Nanobody designs against a dioxygenase ferredoxin subunit

The target was the ferredoxin subunit of 3-phenylpropionate/cinnamic acid dioxygenase. Its site combined a short helix, a proline-rich loop, stretches of strand and loops bearing acidic side chains. All structures and outcomes here were computed, so every statement about binding is a prediction from a modeled interface rather than a measurement.

Target sequence: MRYVVGAVSDLPPGSSTIVYPDKVKSGIGVFNVEGQFYALKNTCPHMGGPLCKGKVRGTSQAELPADRLPEMHWVRDGEIVACPWHHWEFEIKTGRTIFESKQKVRSYPVKVESPEELERLKAGVETVPVTIEGATVVLEV

Starting nanobody (VHH): EVQLVESGGGVVQPGGSLRLSCVASRISIRYHNMAWYRQTPGNQRDWLATITSYGRTYYADSVKGRFTVSRDNAKNTVYLQMNSLRPEDTALYYCRDLNDDYWGQGTLVTVSS

Here is the predicted structure of the unmutated complex.
Amino acid sequence: MRYVVGAVSDLPPGSSTIVYPDKVKSGIGVFNVEGQFYALKNTCPHMGGPLCKGKVRGTSQAELPADRLPEMHWVRDGEIVACPWHHWEFEIKTGRTIFESKQKVRSYPVKVESPEELERLKAGVETVPVTIEGATVVLEV
Amino acid sequence: EVQLVESGGGVVQPGGSLRLSCVASRISIRYHNMAWYRQTPGNQRDWLATITSYGRTYYADSVKGRFTVSRDNAKNTVYLQMNSLRPEDTALYYCRDLNDDYWGQGTLVTVSS
């Protein structure tokens, strides 16, 4: 099933939004990471927290050189979402935790549809929001 | 009531510069991603720039190299430095809180000779 999220201009790089398709009552977070869109289920696999209400950020990485003190670096800014309950960190692109855990949140396919493609979509569905002009973010649920 | 208030708009000649400010009240923007948009009459709002809570910036191609977004979290303020202004930059400029979807009322920039 296809779900119209919104105009690309309303979801610029560094932004995210949560949508609530009927099939997914907890919601789906849609993220623009450097011009590419990704979607994750709004349910943290740790304890069920609302993952996509968490902060989009980078993460800390230790540099352990042999000849000086360890250094911490902030890396991967914009690629990580941290669950607001217990701050588990997930890669937005894959849904996987950034740690050695095998935990993963469900991902959903996202496409950008041109105005021409959106008109074909309207012909195949009951309703489409009438106020969207230009390129549109479409989620596959 | 949460408010975003833009200021610094005005009339400037082509090639000139302006610095816009967006001051937030009743929310802290420290951990929020913020954006600038502009709108001309009869058109949709155009995204211009984003600054993340950690200071990473993104720009639309139309303004890249001419506009610079910045933030001062201690002042709860986002800025847009606009250089090399052109007549087509004439618009109403808005700031937006991307996390909570708040918008300001806008500040008018007019670029004309």
């Amino acid at each position: 099933m296809r779900y119209v999220v919104g105009a690309v201009s309303d979801l610029p790089p560094g932004s995210s939004t949560i949508v609530y398709p009927d099939k997914v009552k907890s919601g789906i977070g849609v993220f623009n990471v450097e011009g590419q869109f990704y979607a994750l289920k709004n349910t943290c696999p740790h304890m069920g927290g609302p993952l996509c209400k968490g902060k989009v950020r980078g993460t800390s990485q230790a540099e352990l050189p042999a000849d000086r003190l360890p250094e911490m670096h902030w890396v991967r800014d914009g690629e990580i979402v941290a669950c607001p309950w217990h701050h588990w960190e997930f890669e937005i692109k894959t849904g996987r935790t950034i740690f050695e855990s095998k935990q993963k949140v469900r991902s959903y396919p996202v496409k950008v549809e041109s105005p021409e493609e959106l008109e074909r979509l309207k012909a195949g569905v009951e309703t489409v929001p009438v106020t969207i002009e230009g390129a549109t973010v479409v989620l596959e649920v | 009531e949460v408010q975003l208030v833009e200021s610094g708009g005005g009339v400037v000649q082509p090639g000139g510069s302006l610095r816009l400010s967006c001051v937030a009240s009743r929310i802290s923007i420290r951990y929020h991603n913020m954006a600038w948009y502009r709108q001309t009459p009869g058109n949709q709002r155009d995204w211009l720039a984003t600054i993340t809570s950690y200071g990473r910036t993104y720009y639309a191609d139309s303004v890249k190299g001419r506009f610079t977004v910045s933030r001062d979290n201690a002042k709860n303020t986002v800025y847009l430095q606009m250089n090399s202004l052109r007549p087509e930059d004439t618009a109403l400029y808005y700031c937006r809180d991307l996390n909570d979807d708040y918008w300001g009322q806008g500040t008018l920039v007019t670029v004309s000779s």

Residues were numbered sequentially along each chain, with no antibody numbering scheme. One part of the site ran from the target's Ser9 and Asp10 through Pro12, Pro13, Gly14 and Ser15. Another included Glu34, Val56 to Gly58, Asp77 and Gly78. The nanobody met the first part with framework residues and all three CDR loops, and the second mainly with CDR2. Every replacement was made in the binder, on the running best.

The first design, p.Asn33Leu, was a poorer predicted binder than the start. In CDR1, Asn33 had made a hydrogen bond to the backbone of the target's Gly14, and the leucine variant could not be placed reliably on the target. Leucine is similar in size but has no polar group, so the missing bond was a likely cause.

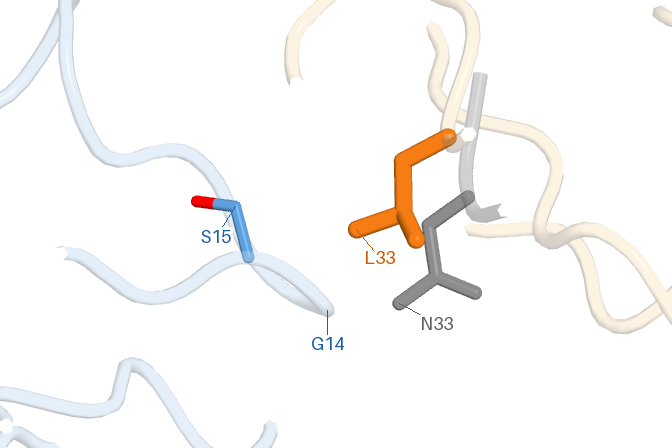
The p.Asn33Leu replacement beside target Gly14 and Ser15, with the old side chain gray, the new one orange and target residues blue. Throughout, dashed lines are the polar contacts of just the one model drawn; the text counts only contacts that most of the models share.

With p.Tyr54Lys, in CDR2, the design came out behind the start in the prediction. The tyrosine ring had rested against the target's Arg57, Trp74 and Asp77, whereas the lysine variant had no trustworthy bound position. Lysine might in principle pair with Asp77, but its thin, flexible chain probably made a poor substitute for a broad ring, and its charge may have been unwelcome near Arg57.

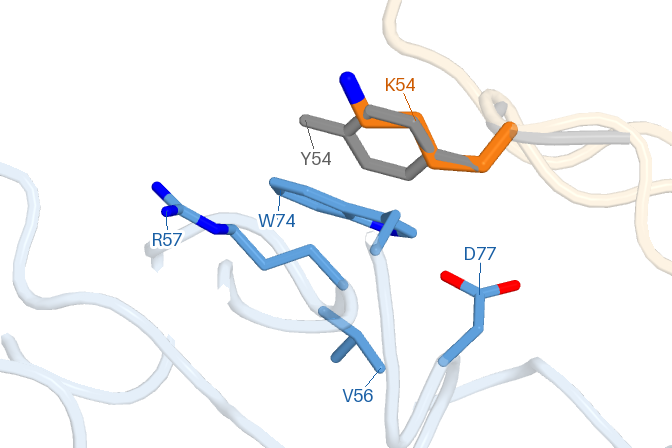
The p.Tyr54Lys variant laid onto the earlier design's pose, with target Val56, Arg57, Trp74 and Asp77.

The neighboring replacement p.Ser53Thr left predicted binding about level with the start. Neither serine nor threonine held a steady contact with the target, so the added methyl group apparently had nothing to act on.

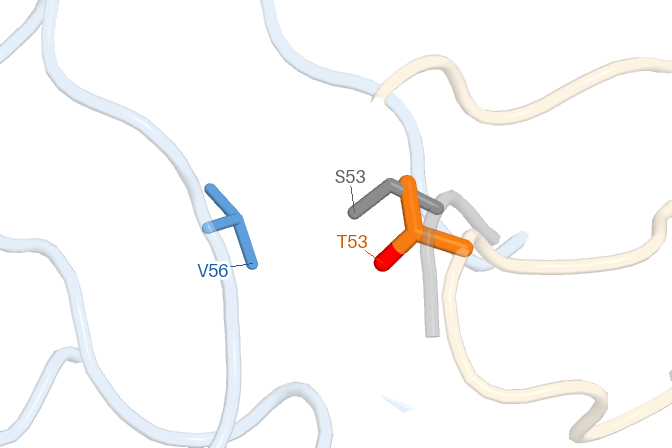
Binder position 53 in p.Ser53Thr, shown with target Val56.

At the same position, p.Ser53Met also made little difference to the prediction. The longer methionine only grazed the target's Val56, and binder Arg56 picked up packing against target Glu34. Neither contact brought a clear benefit, and the start remained the running best.

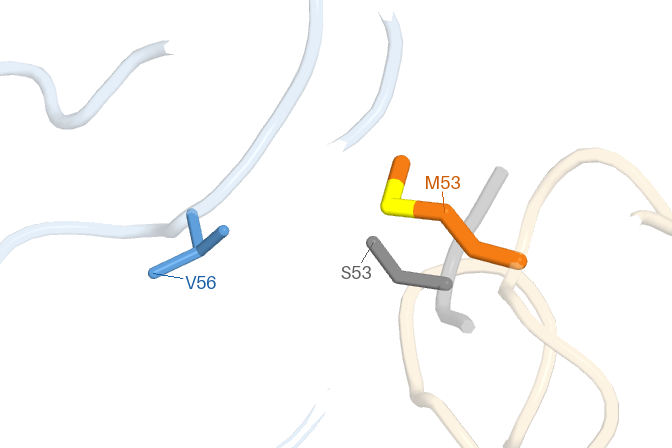
The p.Ser53Met replacement and target Val56.

The design carrying p.Thr50Gly was predicted to bind far worse than the start. Thr50, in CDR2, had hydrogen-bonded to the backbone of the target's Pro13, and without it the model settled on no dependable complex. Glycine removes both the hydroxyl and the bulk of threonine and loosens the main chain. Any of these could have contributed.

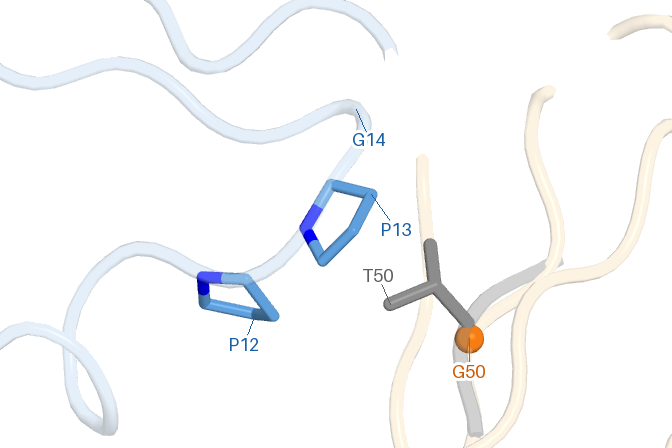
The p.Thr50Gly replacement next to target Pro12, Pro13 and Gly14.

The p.Tyr58Phe design scored above the start in the prediction and became the running best. Both rings at this CDR2 position packed against the target's Pro13 and Glu34, so the tyrosine hydroxyl was evidently dispensable. Binder Arg56 also gained packing on Glu34, but that had happened with p.Ser53Met to no advantage. The contacts therefore did not fully explain the gain, although shedding a partly buried hydroxyl may have helped.

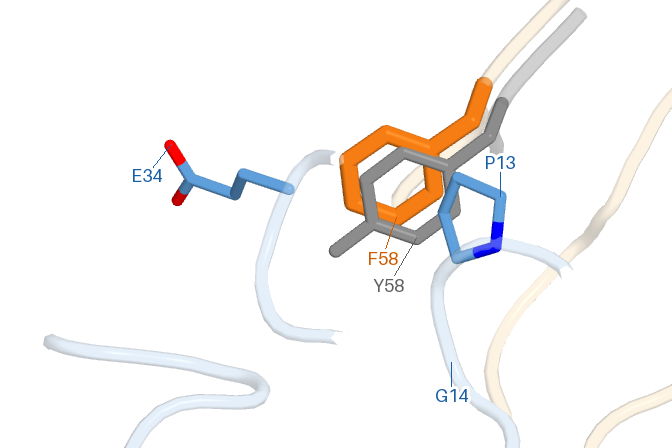
The p.Tyr58Phe replacement with target Pro13, Gly14 and Glu34.

On the Phe58 background, p.Asn99Arg in CDR3 was predicted to bind about as well as the running best and was not kept. Asparagine had made no lasting contact, while arginine reached the backbone of the target's Lys53 with a hydrogen bond. Such a bond may be worth little when it competes with water and requires a long side chain to hold still.

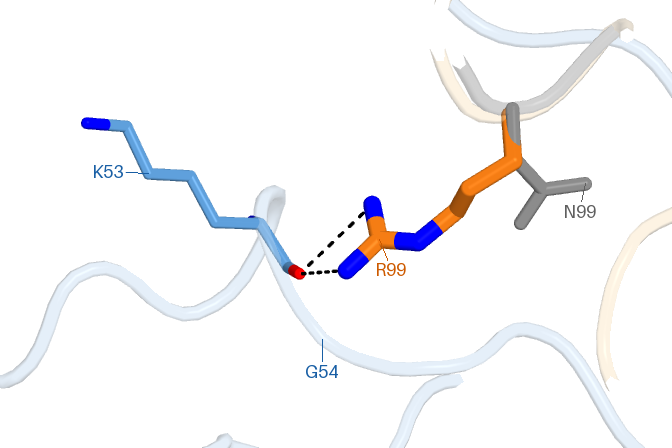
Target Lys53 and Gly54 alongside the p.Asn99Arg replacement.

Next, p.Phe58Pro came out behind the running best in the prediction. Proline still lay against the target's Pro13 but no longer packed on Glu34, and binder Thr52 lost its hydrogen bond to target Asp77. An aromatic ring seemed better able to span Pro13 and Glu34, and proline's constrained backbone may also have shifted CDR2.

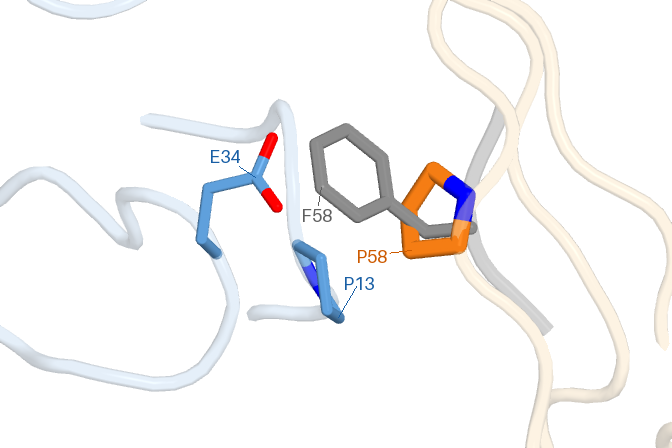
The p.Phe58Pro replacement facing target Pro13 and Glu34.

The CDR3 replacement p.Arg96Lys gave a far poorer predicted binder than the running best. Arg96 had donated a hydrogen bond to the backbone of the target's Asp10, and the lysine variant's placement was uncertain. Since lysine kept the positive charge, the position probably depended on arginine's reach or on its flat guanidinium group, which offers several hydrogen-bond donors.

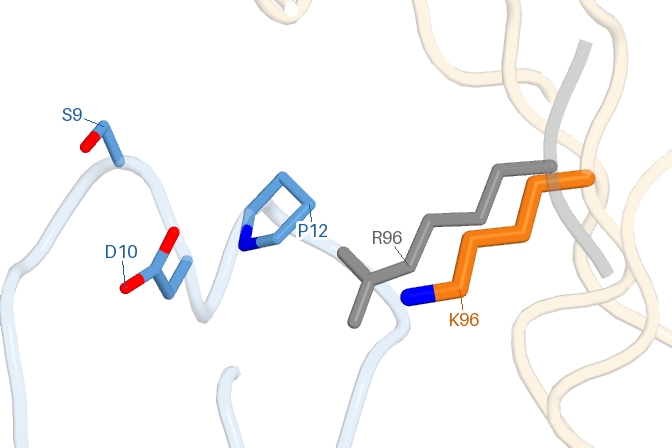
The p.Arg96Lys replacement near target Ser9, Asp10 and Pro12.

Back in CDR2, p.Arg56Tyr scored far below the running best in the prediction. Binder Arg56 had packed against the target's Glu34, formed a salt bridge with it and hydrogen-bonded to the backbone of Asp77. No convincing complex emerged with tyrosine. A neutral ring cannot form a salt bridge, which suggested that this acidic patch favored a long, positively charged partner.

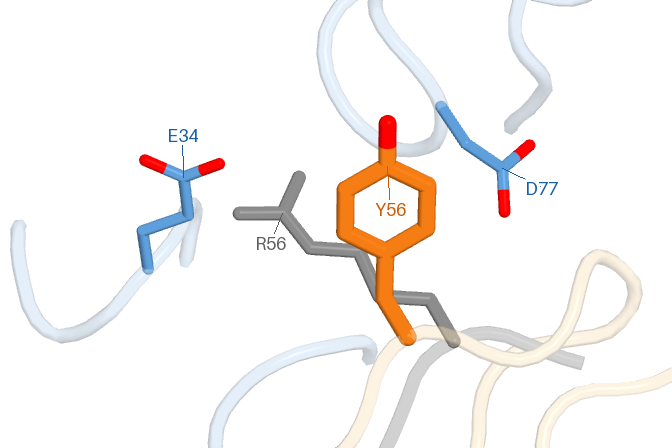
The p.Arg56Tyr replacement with target Glu34 and Asp77.

The p.Leu98Tyr design was predicted to bind much worse than the running best. Leu98, in CDR3, had nestled against the target's Pro12 and Ser15, but the tyrosine variant did not dock with any certainty. A larger, rigid ring with a polar tip may have crowded this stretch of the target.

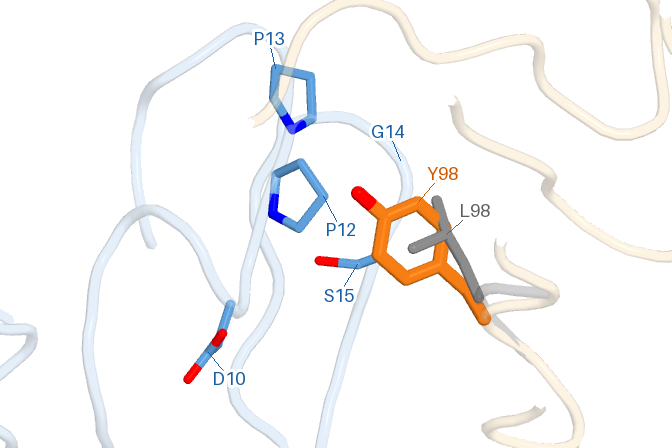
The p.Leu98Tyr variant superimposed on the earlier design's pose, with target Asp10, Pro12, Pro13, Gly14 and Ser15.

A smaller residue there, p.Leu98Val, likewise fell far behind in the prediction. It too left the binding arrangement unresolved. Valine is hydrophobic but shorter and branched closer to the backbone, so it may have fallen short of target Pro12 and Ser15. Together, the two variants suggested a close fit to leucine's size and shape.

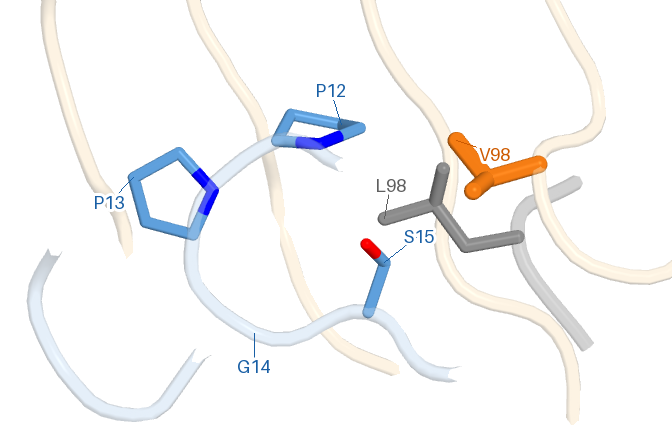
The p.Leu98Val replacement beside target Pro12, Pro13, Gly14 and Ser15.

With p.Arg96Leu, the design was a much poorer predicted binder than the running best. Leucine's side chain could not supply arginine's hydrogen bond to the backbone of target Asp10, and the model found no reliable orientation for the variant. Neither a different cation nor a hydrophobic residue had stood in for arginine, consistent with a need for its particular bonding geometry.

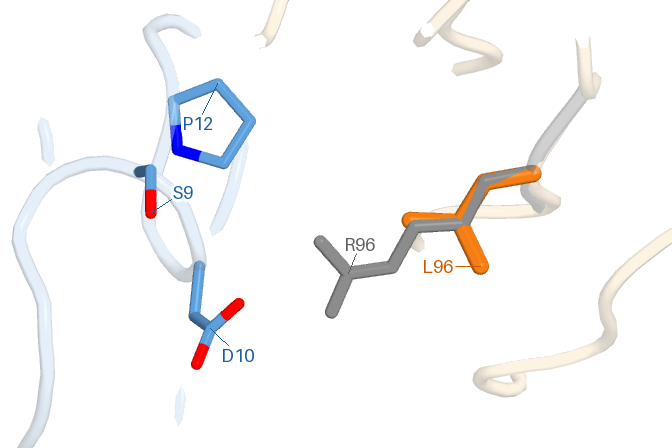
The p.Arg96Leu variant overlaid on the earlier design's pose, with target Ser9, Asp10 and Pro12.

In CDR1, p.Tyr31Leu scored about even with the running best in the prediction and was not carried forward. Both residues merely brushed the target's Lys55. The position appeared to lie at the rim of the interface, where exchanging a ring for an aliphatic chain mattered little.

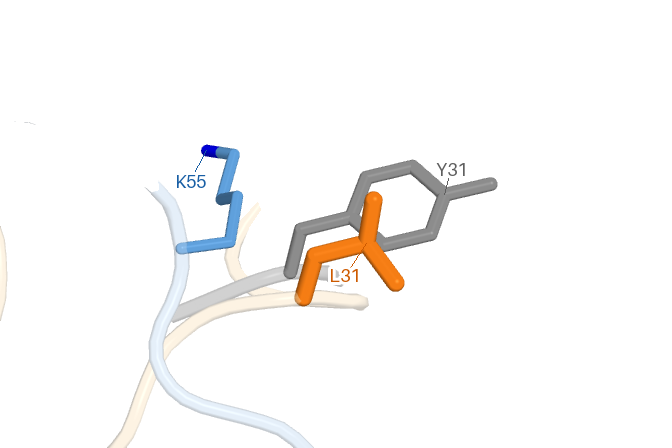
The p.Tyr31Leu replacement and target Lys55.

The CDR2 replacement p.Thr52Leu came out ahead in the prediction and joined Phe58 in the running best. Threonine's hydrogen bond to the target's Asp77 gave way to leucine packing against the same residue. Meanwhile, the backbone of binder Tyr54 gained a hydrogen bond to Asp77, and binder Arg56 formed a salt bridge with target Glu79. Asp77 thus still had a polar partner, and the benefit may have come from the loop resettling as much as from leucine's own contact.

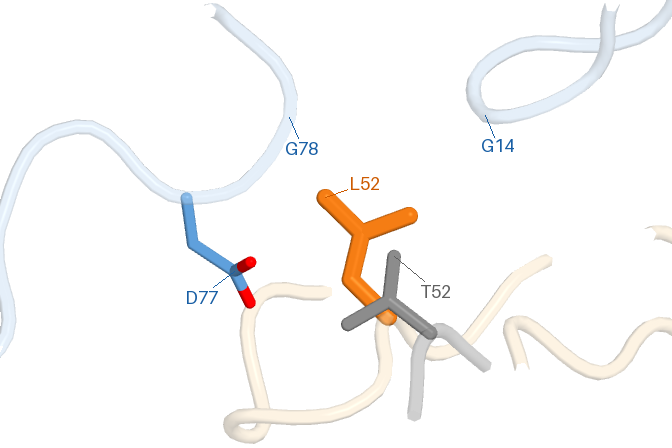
The p.Thr52Leu replacement with target Gly14, Asp77 and Gly78.

Built on Leu52 and Phe58, p.Tyr54Pro was predicted to bind worse than the running best. Proline kept the packing against the target's Trp74 and Asp77 but, having no backbone NH, lost the hydrogen bond to Asp77. The salt bridge between binder Arg56 and target Glu79 also disappeared. Lysine, which does have a backbone NH, had also fared worse here, so the aromatic side chain probably mattered as well.

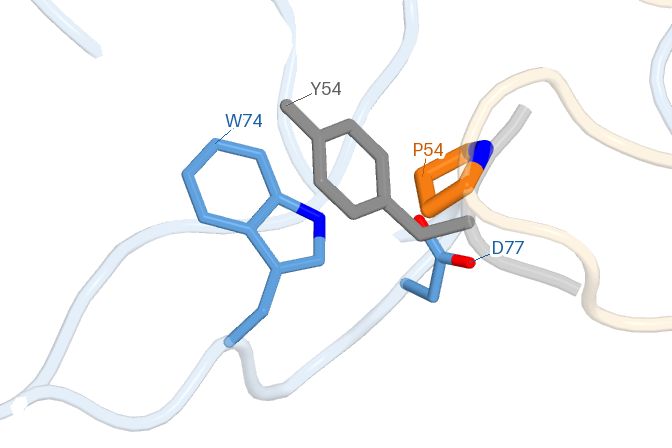
The p.Tyr54Pro replacement against target Trp74 and Asp77.

The p.Ser53Tyr design was a better predicted binder than the running best and took its place. Serine had by then made only glancing contact with the target's Asp77. Tyrosine packed against Asp77 and hydrogen-bonded both to it and to the backbone of Gly58. Elsewhere, binder Asn33 gained packing on target Gly14, while binder Tyr54 gained a hydrogen bond to Glu34 and lost its Trp74 packing and its own backbone's bond to Asp77. Binder Leu52 no longer packed on Asp77. Tyrosine's combination of reach, ring and hydroxyl plausibly offered what threonine and methionine had not, although those were tried before Leu52 and Phe58 were present.

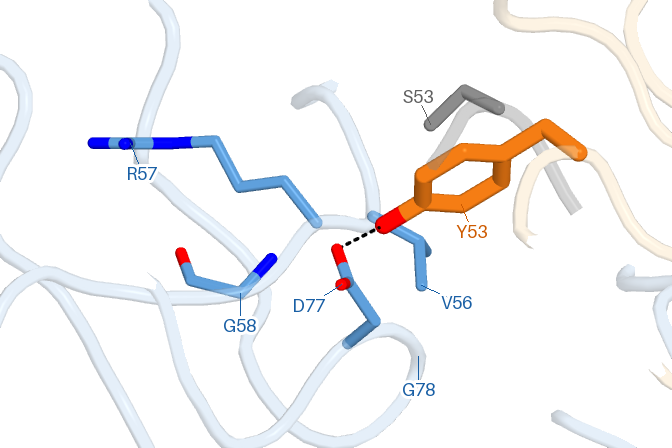
The p.Ser53Tyr replacement among target Val56, Arg57, Gly58, Asp77 and Gly78.

The best design overall was p.Thr52Leu/p.Ser53Tyr/p.Tyr58Phe, with all three replacements in CDR2. It was predicted to bind far better than the start, and its interface was modeled with confidence.

Final nanobody: EVQLVESGGGVVQPGGSLRLSCVASRISIRYHNMAWYRQTPGNQRDWLATILYYGRTFYADSVKGRFTVSRDNAKNTVYLQMNSLRPEDTALYYCRDLNDDYWGQGTLVTVSS

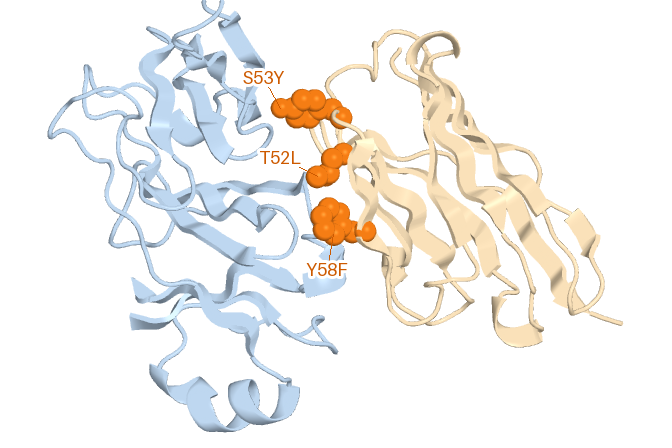
The whole final complex, with the target pale blue, the binder pale orange and side chains that differ from the start as orange spheres.

Along the target's Ser9 to Ser15 stretch, the predictions favored hydrogen bonds to the backbone combined with well-fitted packing. Binder Asn33 bonded to Gly14, Thr50 to Pro13 and Arg96 to Asp10, while Leu98 covered Pro12, Gly14 and Ser15. Every replacement at these positions lowered predicted binding, even lysine for arginine and valine for leucine. The binder's framework residues Tyr37, Gln44 and Trp47 also made contacts, the first two by bonding to the backbones of target Ser9 and Thr131 and the last by packing on Ser9, Pro12 and Pro13, but none was varied.

Around the target's Glu34 and Asp77, the predictions favored a positively charged arginine at binder position 56, tyrosines able to pack and hydrogen-bond at 53 and 54, and a nonpolar ring at 58. Leucine was preferred to threonine at 52, although its direct contact did not persist. The changes tried at 31 and 99 offered little. The predictions argued against proline at 54 or 58, lysine at 54, removing the charge at 56, resizing Leu98 and giving up the polar side chains that held the target's backbone.